Scientist: The target is the head-to-tail stopper.

Target sequence: MERIDEDTVTFVKIGKGGRSDRGIPQAVEESSEDVEWCSFQPLGVHYHVTDVSLPDATDRCLAPPVPAAIECKAGDKLTFHGVSHLVLGVRDHWDKGKLQHLTVITKRWEQ

Starting binder: QSFLENLRKSAKRYARMFNRMEKRLGGNEDSIEISIRWFVRSLKRKMSPEELSVLVDEIAKRLNKFHASVLKRYAAQ

Computed backbone of the complex, before any changes:
């Protein structure tokens, strides 16, 4: 039986490094890091009923507390199975005063 | 070709990542140590022991004493 934490997800850090030819700030990919032992899950229909803070969310990624996941923030990107997902927010899960894992809430990007 | 130059670029990137991680964790040493252990576990799957040793030395040079000692300890296991 496959465990739910066997996904590898690419965490892409997005910064404000670029500008268009008219000077408008543009998001650029600063770096990426593959994070093993994740669980990338679609959100169920009940997510919107019980946790409505991010109504556009489509998926979540449970990630181990590696540096790339810890520094993840809204506006960053995750890539999984060739599909890009916009990070909407990150929830820390603490157990006995220690960071146990992170839940990254995402929205599938159709571009 | 610059294998060592690429490792040094990676080491600078990882050191900045550790600094951002520490800020996010509010300096919680137990959580930082756990995160470093996961980081080393991941690196061991991606590179040879020789590459790992060089990369770890390069990262450690750019870290505070606590982070460097933890990193080196888990890399040596």
């Amino acid at each position: 039986m496959e465990r739910i934490d066997e996904d590898t997800v690419t965490f892409v850090k997005i910064g404000k490094g670029g500008r268009s030819d008219r000077g408008i700030p543009q998001a650029v990919e600063e770096s990426s890091e593959d994070v093993e032992w994740c669980s990338f899950q679609p959100l169920g229909v009940h997510y919107h009923v019980t946790d409505v803070s991010l109504p556009d969310a489509t998926d979540r990624c449970l990630a181990p507390p590696v540096p790339a996941a810890i520094e993840c923030k809204a506006g960053d990107k995750l890539t999984f199975h060739g599909v890009s997902h916009l990070v909407l927010g990150v929830r820390d899960h603490w157990d006995k005063g220690k960071l146990q894992h992170l839940t990254v809430i995402t929205k599938r990007w159709e571009q | 070709q610059s294998f060592l130059e690429n490792l040094r670029k990676s080491a600078k990137r990882y050191a900045r990542m550790f600094n951002r991680m520490e800020k996010r964790l509010g300096g919680n040493e137990d959580s930082i140590e756990i995160s470093i252990r996961w980081f080393v576990r991941s690196l061991k799957r991606k590179m040879s022991p020789e590459e790992l040793s060089v990369l770890v030395d390069e990262i450690a040079k750019r870290l505070n004493k606590f982070h460097a000692s933890v990193l080196k300890r888990y890399a040596a296991q």

Colleague: The structures and binding changes all reflect a prediction model's view of each variant's interface, with nothing measured.

Scientist: What happens when the binder's serine 42 goes to glutamine? The serine, in helix 2, only grazes the target's Glu36 and Trp37.

Colleague: The mutant ranks higher and becomes the working design. Gln42 lies against the target's Val35, Glu36, Trp37 and Val66 and hydrogen-bonds to the Glu36 backbone. Its longer side chain probably reaches a strand that serine could hardly use.

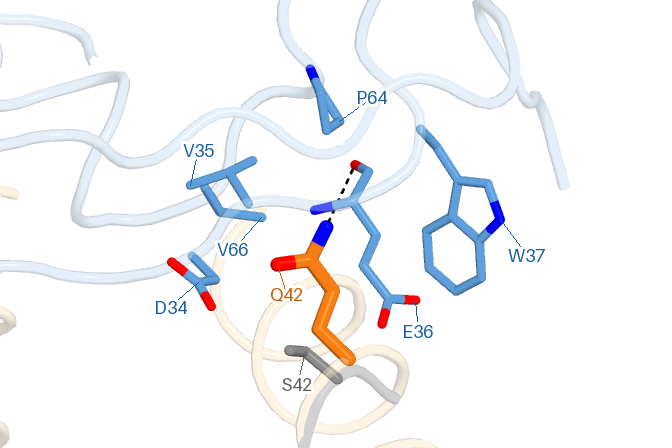
Serine 42 to glutamine near the target's Glu36 and Trp37, with the old side chain gray, the new one orange and target residues blue. The close-ups each come from a single predicted structure, whose polar contacts are dashed; the text follows the consensus of the predictions, so the two can differ.

Scientist: In helix 1, the binder's Arg20 forms a salt bridge with the target's Glu71, close to its Lys13. What about arginine 20 to lysine?

Colleague: That is a large predicted loss, with no reliable placement of the binder. The charge is unchanged, so arginine's reach or its broad hydrogen-bonding tip may be what matters.

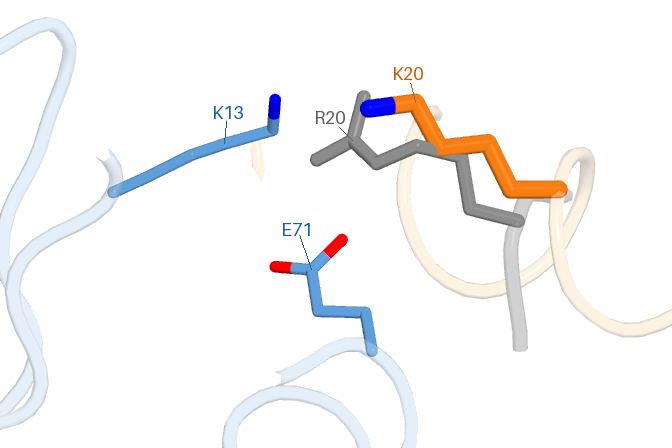
Arginine 20 to lysine, overlaid on the earlier pose, with the target's Lys13 and Glu71.

Scientist: And phenylalanine 39 to methionine? That helix 2 ring rests on the target's Pro67.

Colleague: The calculation strongly disfavors it and finds no convincing binding arrangement. Aromatic rings stack well on proline, and a flexible chain may be a weak substitute in this particular design.

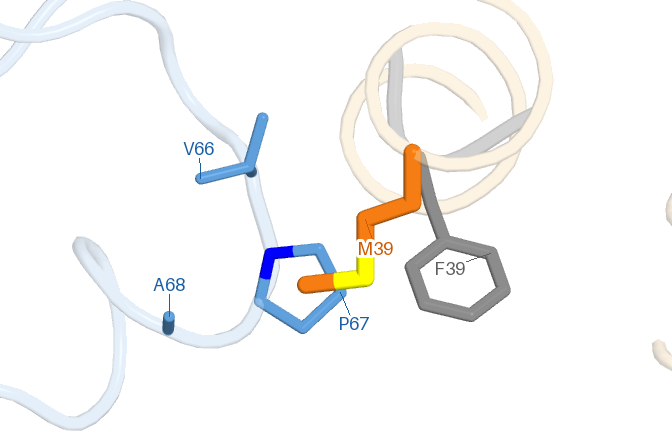
Phenylalanine 39 to methionine, superimposed on the earlier pose, beside the target's Val66, Pro67 and Ala68.

Scientist: Helix 1 covers the target's Pro67 and Ala68 with Met17. How does methionine 17 to asparagine fare?

Colleague: It ranks far lower, and the binder's position becomes uncertain. A short, polar amide is probably a poor cover for those nonpolar residues.

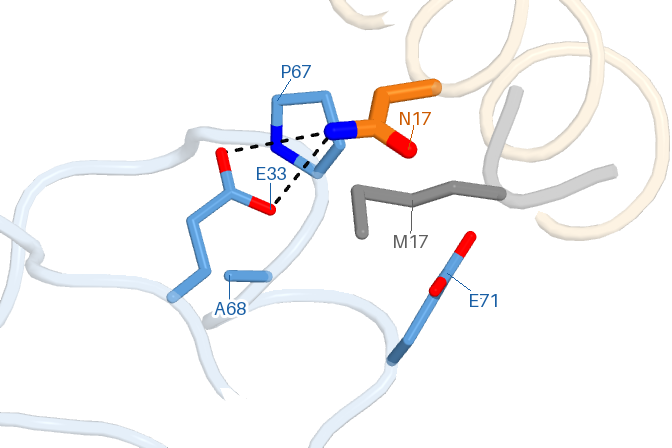
Methionine 17 to asparagine, with the target's Pro67, Ala68 and Glu71.

Scientist: What about isoleucine 59 to leucine, in helix 3? The isoleucine has no consistent contact with the target.

Colleague: It outperforms the working design in silico and is carried forward. Leu59 has no consistent contact either, though the binder's Lys46 now touches the target's Asp34. Leucine generally suits helices better, but the contacts don't establish a cause.

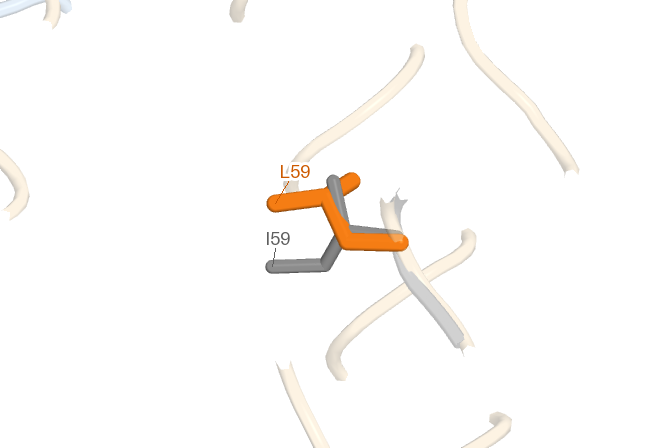
Isoleucine 59 to leucine, with no target residue near enough to show.

Scientist: Back in helix 1, Met21 sits against the target's Pro67 and Ile70. What does methionine 21 to alanine do?

Colleague: It makes a much poorer predicted binder. Ala21 still touches both, but a methyl group presumably fills too little of the space. The binder's Gln42 and Lys46 also lose their packing on the target's Val66 and Asp34, respectively.

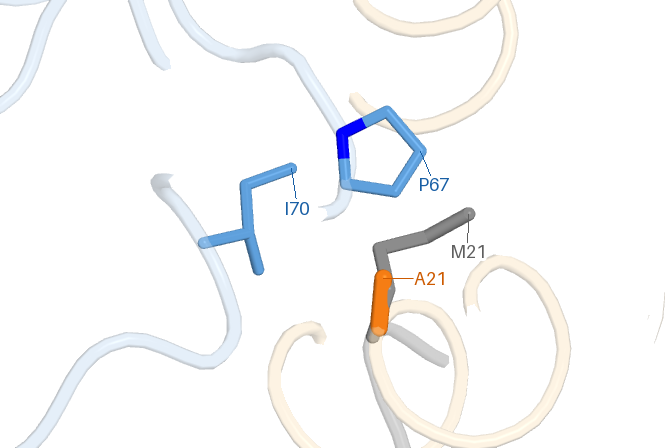
Methionine 21 to alanine, facing the target's Pro67 and Ile70.

Scientist: Suppose methionine 17 goes to arginine, at the position covering the target's Pro67 and Ala68?

Colleague: The mutant underperforms badly in silico, without a dependable docked structure. Short asparagine and long arginine both lose here, which suggests that the patch needs nonpolar character, whatever the length.

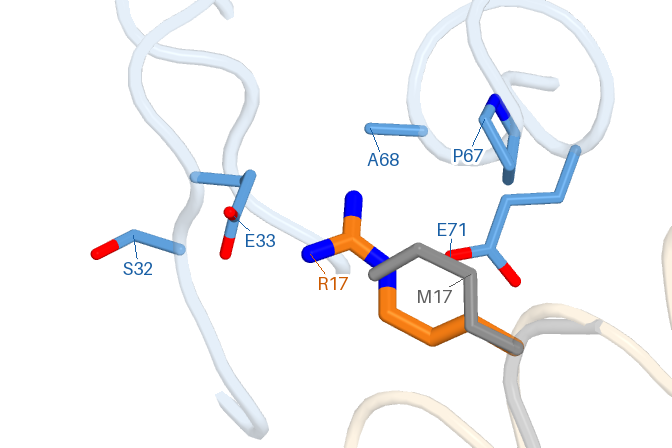
Methionine 17 to arginine, placed on the earlier pose, near the target's Pro67, Ala68 and Glu71.

Scientist: And arginine 13 to tyrosine? This helix 1 arginine makes a salt bridge to the target's Glu33.

Colleague: It ranks lower. Tyr13 touches and hydrogen-bonds to the target's Ser31, and the binder's Arg24 gains a salt bridge to the target's Asp92. Those apparently don't repay the lost charge pair with Glu33, and the binder's Lys46 also stops packing against the target's Asp34.

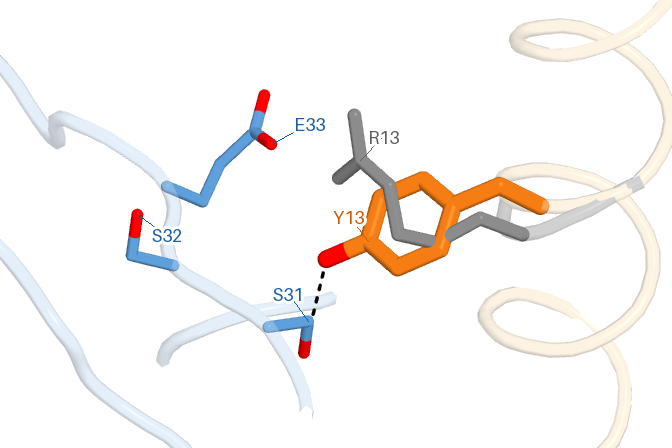
Arginine 13 to tyrosine, alongside the target's Ser31, Ser32 and Glu33.

Scientist: Trp38 in helix 2 spreads over the target's Met1, Glu2, Arg3, Trp37, Pro64, Pro65 and Val66. What comes of tryptophan 38 to glutamate?

Colleague: A predicted gain, so this is the new working design. Glu38 touches only the target's Glu2 and Pro65, with like charges close together, and the binder's Gln42 and Lys46 lose some packing. The contacts don't explain the gain, though tryptophan may be too bulky here.

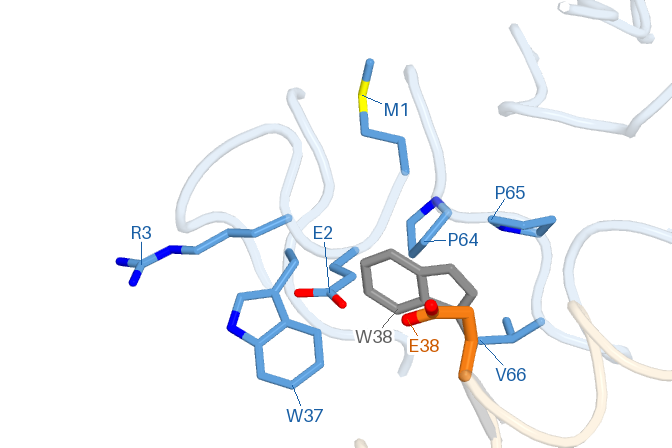
Tryptophan 38 to glutamate, among target residues including Glu2, Trp37 and Pro65.

Scientist: How about phenylalanine 39 to glutamine, replacing the binder's ring on the target's Pro67?

Colleague: It is heavily disfavored by the calculation, which cannot place the binder with confidence. The polar amide probably suits proline's hydrocarbon surface poorly.

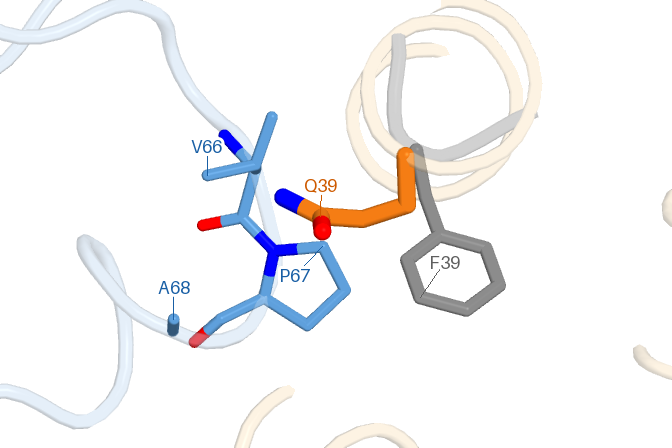
Phenylalanine 39 to glutamine, overlaid on the earlier pose, by the target's Val66, Pro67 and Ala68.

Scientist: And phenylalanine 39 to leucine, at that same Pro67 contact?

Colleague: The two rank about level, so phenylalanine stays. Leu39 still meets the target's Pro67, suggesting that a nonpolar side chain can serve without being aromatic.

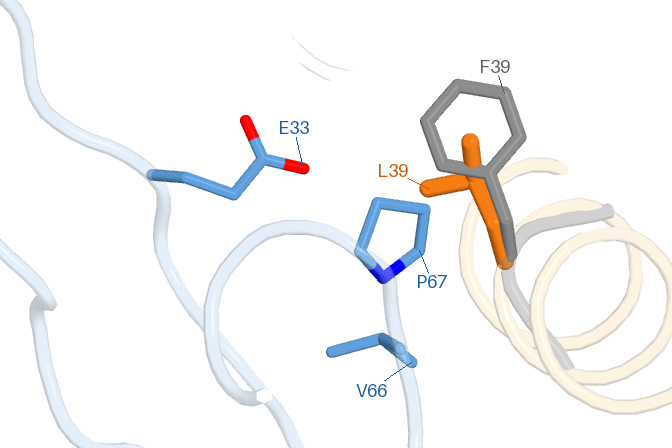
Phenylalanine 39 to leucine, with the target's Val66 and Pro67.

Scientist: The binder's Glu38 lies against the target's Glu2 and Pro65. What about glutamate 38 to leucine?

Colleague: That gives a better predicted binder, and it takes over as the working design. Leu38 keeps both contacts, probably benefiting from the removal of charge repulsion and a nonpolar match to proline, without tryptophan's bulk. Elsewhere, the binder's Leu25 meets the target's Leu99, and its Asn28 hydrogen-bonds to the target's Gly97 backbone, while its Ser31 leaves the target's Trp94.

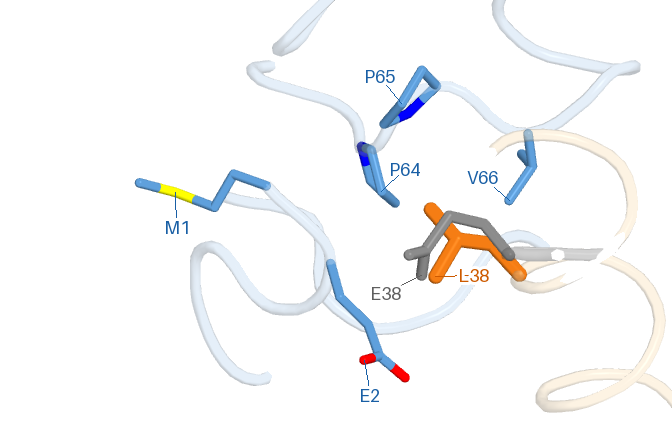
Glutamate 38 to leucine, near the target's Glu2, Pro64 and Pro65.

Scientist: One turn along helix 2, Arg41 touches the target's Glu2 and forms a salt bridge with it. Does arginine 41 to methionine matter?

Colleague: The prediction hardly moves, and arginine is kept. Met41 lies against the target's Glu2 and Trp37, so the added packing may offset the missing salt bridge.

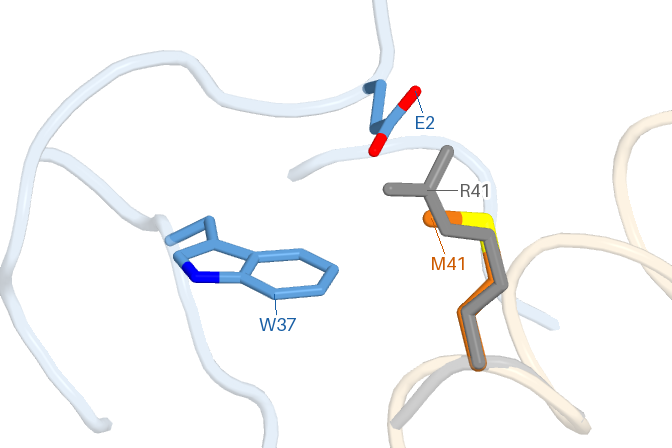
Arginine 41 to methionine, beside the target's Glu2 and Trp37.

Scientist: What about lysine 46 to arginine? This helix 2 lysine pairs with the target's Glu33, touches Asp34 and hydrogen-bonds to its backbone.

Colleague: There is no clear predicted gain or loss, so lysine remains. Arg46 forms salt bridges with the target's Glu33 and Glu36 but gives up Asp34. Either positive side chain seems to suit this acidic strand.

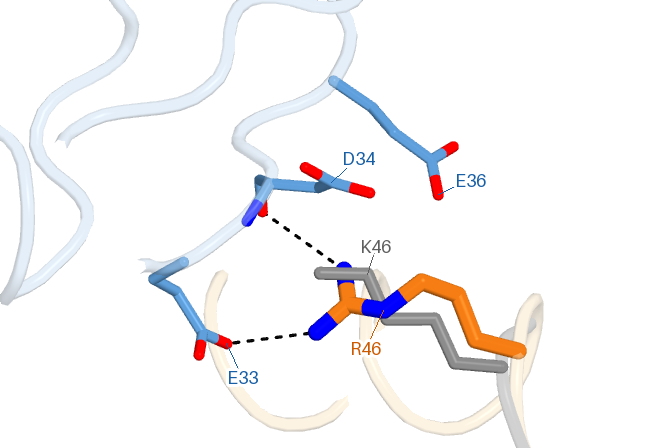
Lysine 46 to arginine, facing the target's Glu33, Asp34 and Glu36.

Scientist: What does phenylalanine 39 to methionine do in the current working design, where the ring still rests on the target's Pro67?

Colleague: This time it ranks about the same, though it isn't adopted. Met39 keeps the Pro67 contact. The binder has acquired Leu38 and Leu59 since the earlier large loss, and these may make the interface more forgiving, but their roles can't be separated.

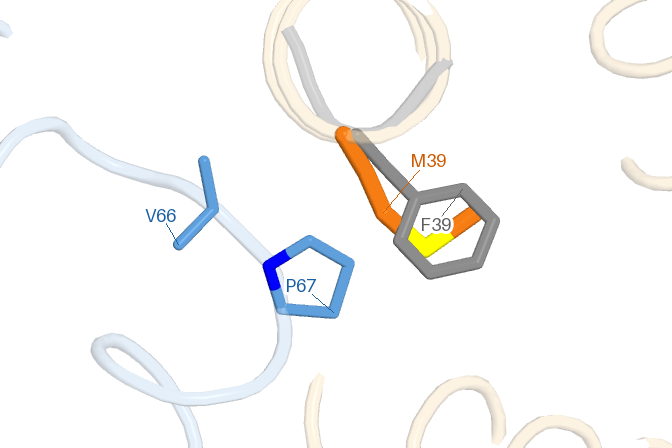
Phenylalanine 39 to methionine, next to the target's Val66 and Pro67.

Scientist: And leucine 7 to methionine, in helix 1? The leucine makes no lasting contact with the target.

Colleague: It performs comparably in silico, and leucine stays. Met7 makes no lasting contact either, so this modest nonpolar swap probably leaves the interface undisturbed.

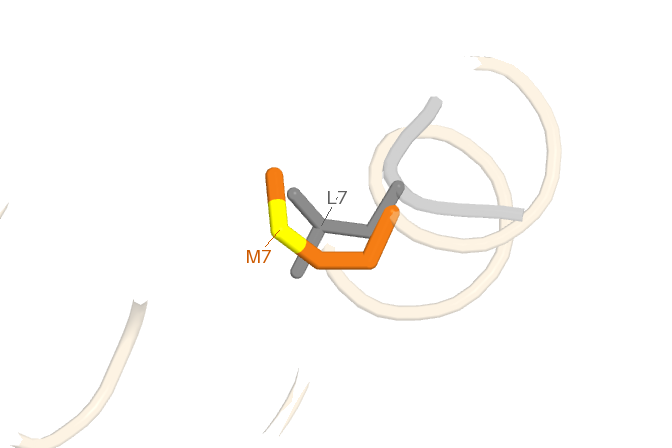
Leucine 7 to methionine, with no target residue close enough to draw.

Scientist: In helix 2, Arg45 lies on the target's Glu36 and Trp37, with a salt bridge to the glutamate. How does arginine 45 to asparagine compare?

Colleague: The calculation has no real preference, so arginine is retained. Asn45 touches and hydrogen-bonds to the target's Glu36, which may be enough to replace the charge pair and the Trp37 contact.

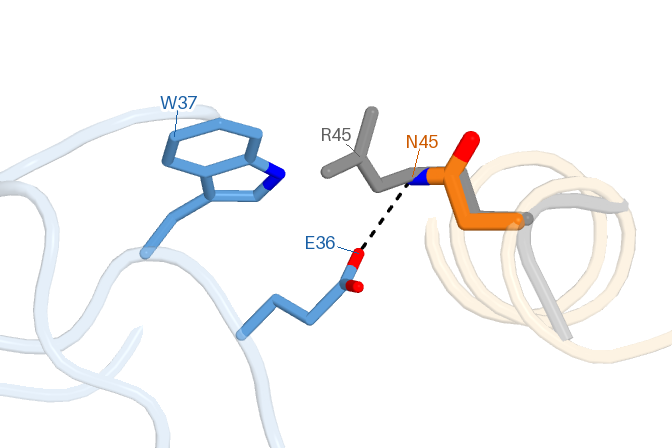
Arginine 45 to asparagine, with the target's Glu36 and Trp37.

Scientist: Which design comes out best overall?

Colleague: The one carrying serine 42 to glutamine, isoleucine 59 to leucine and, by way of glutamate, tryptophan 38 to leucine. It ranks far higher than the start, with a confidently predicted interface.

Final binder: QSFLENLRKSAKRYARMFNRMEKRLGGNEDSIEISIRLFVRQLKRKMSPEELSVLVDELAKRLNKFHASVLKRYAAQ

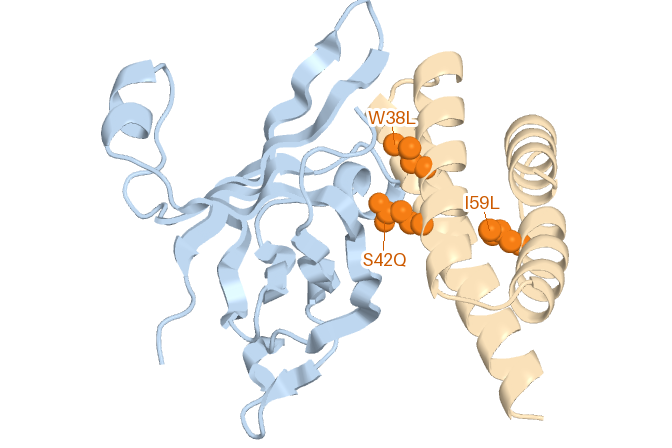
The whole final complex, with the target pale blue, the binder pale orange and side chains that differ from the start as orange spheres.

Scientist: So what does this target want from a binder?

Colleague: The predictions favor substantial nonpolar side chains around the target's Pro67, Ala68 and Ile70, supplied by the binder's Met17, Met21 and Phe39. Leucine can stand in at 39, as can methionine in the later design.

Around that patch, they favor binder arginines at 20 and 13, facing the target's Glu71 and Glu33, glutamine at 42 to reach the target's Glu36 backbone, and leucine at 38 against its Pro65. Leucine is also preferred at 59, away from the interface. Binder positions 41, 45 and 46 tolerate the changes tried, so their exact charge pairs seem less important.

The calculations argue against polar or charged residues at 17, glutamine at 39, alanine at 21 and tyrosine at 13. They also disfavor tryptophan at 38 despite its broad contact, and lysine at 20 even though it keeps the charge.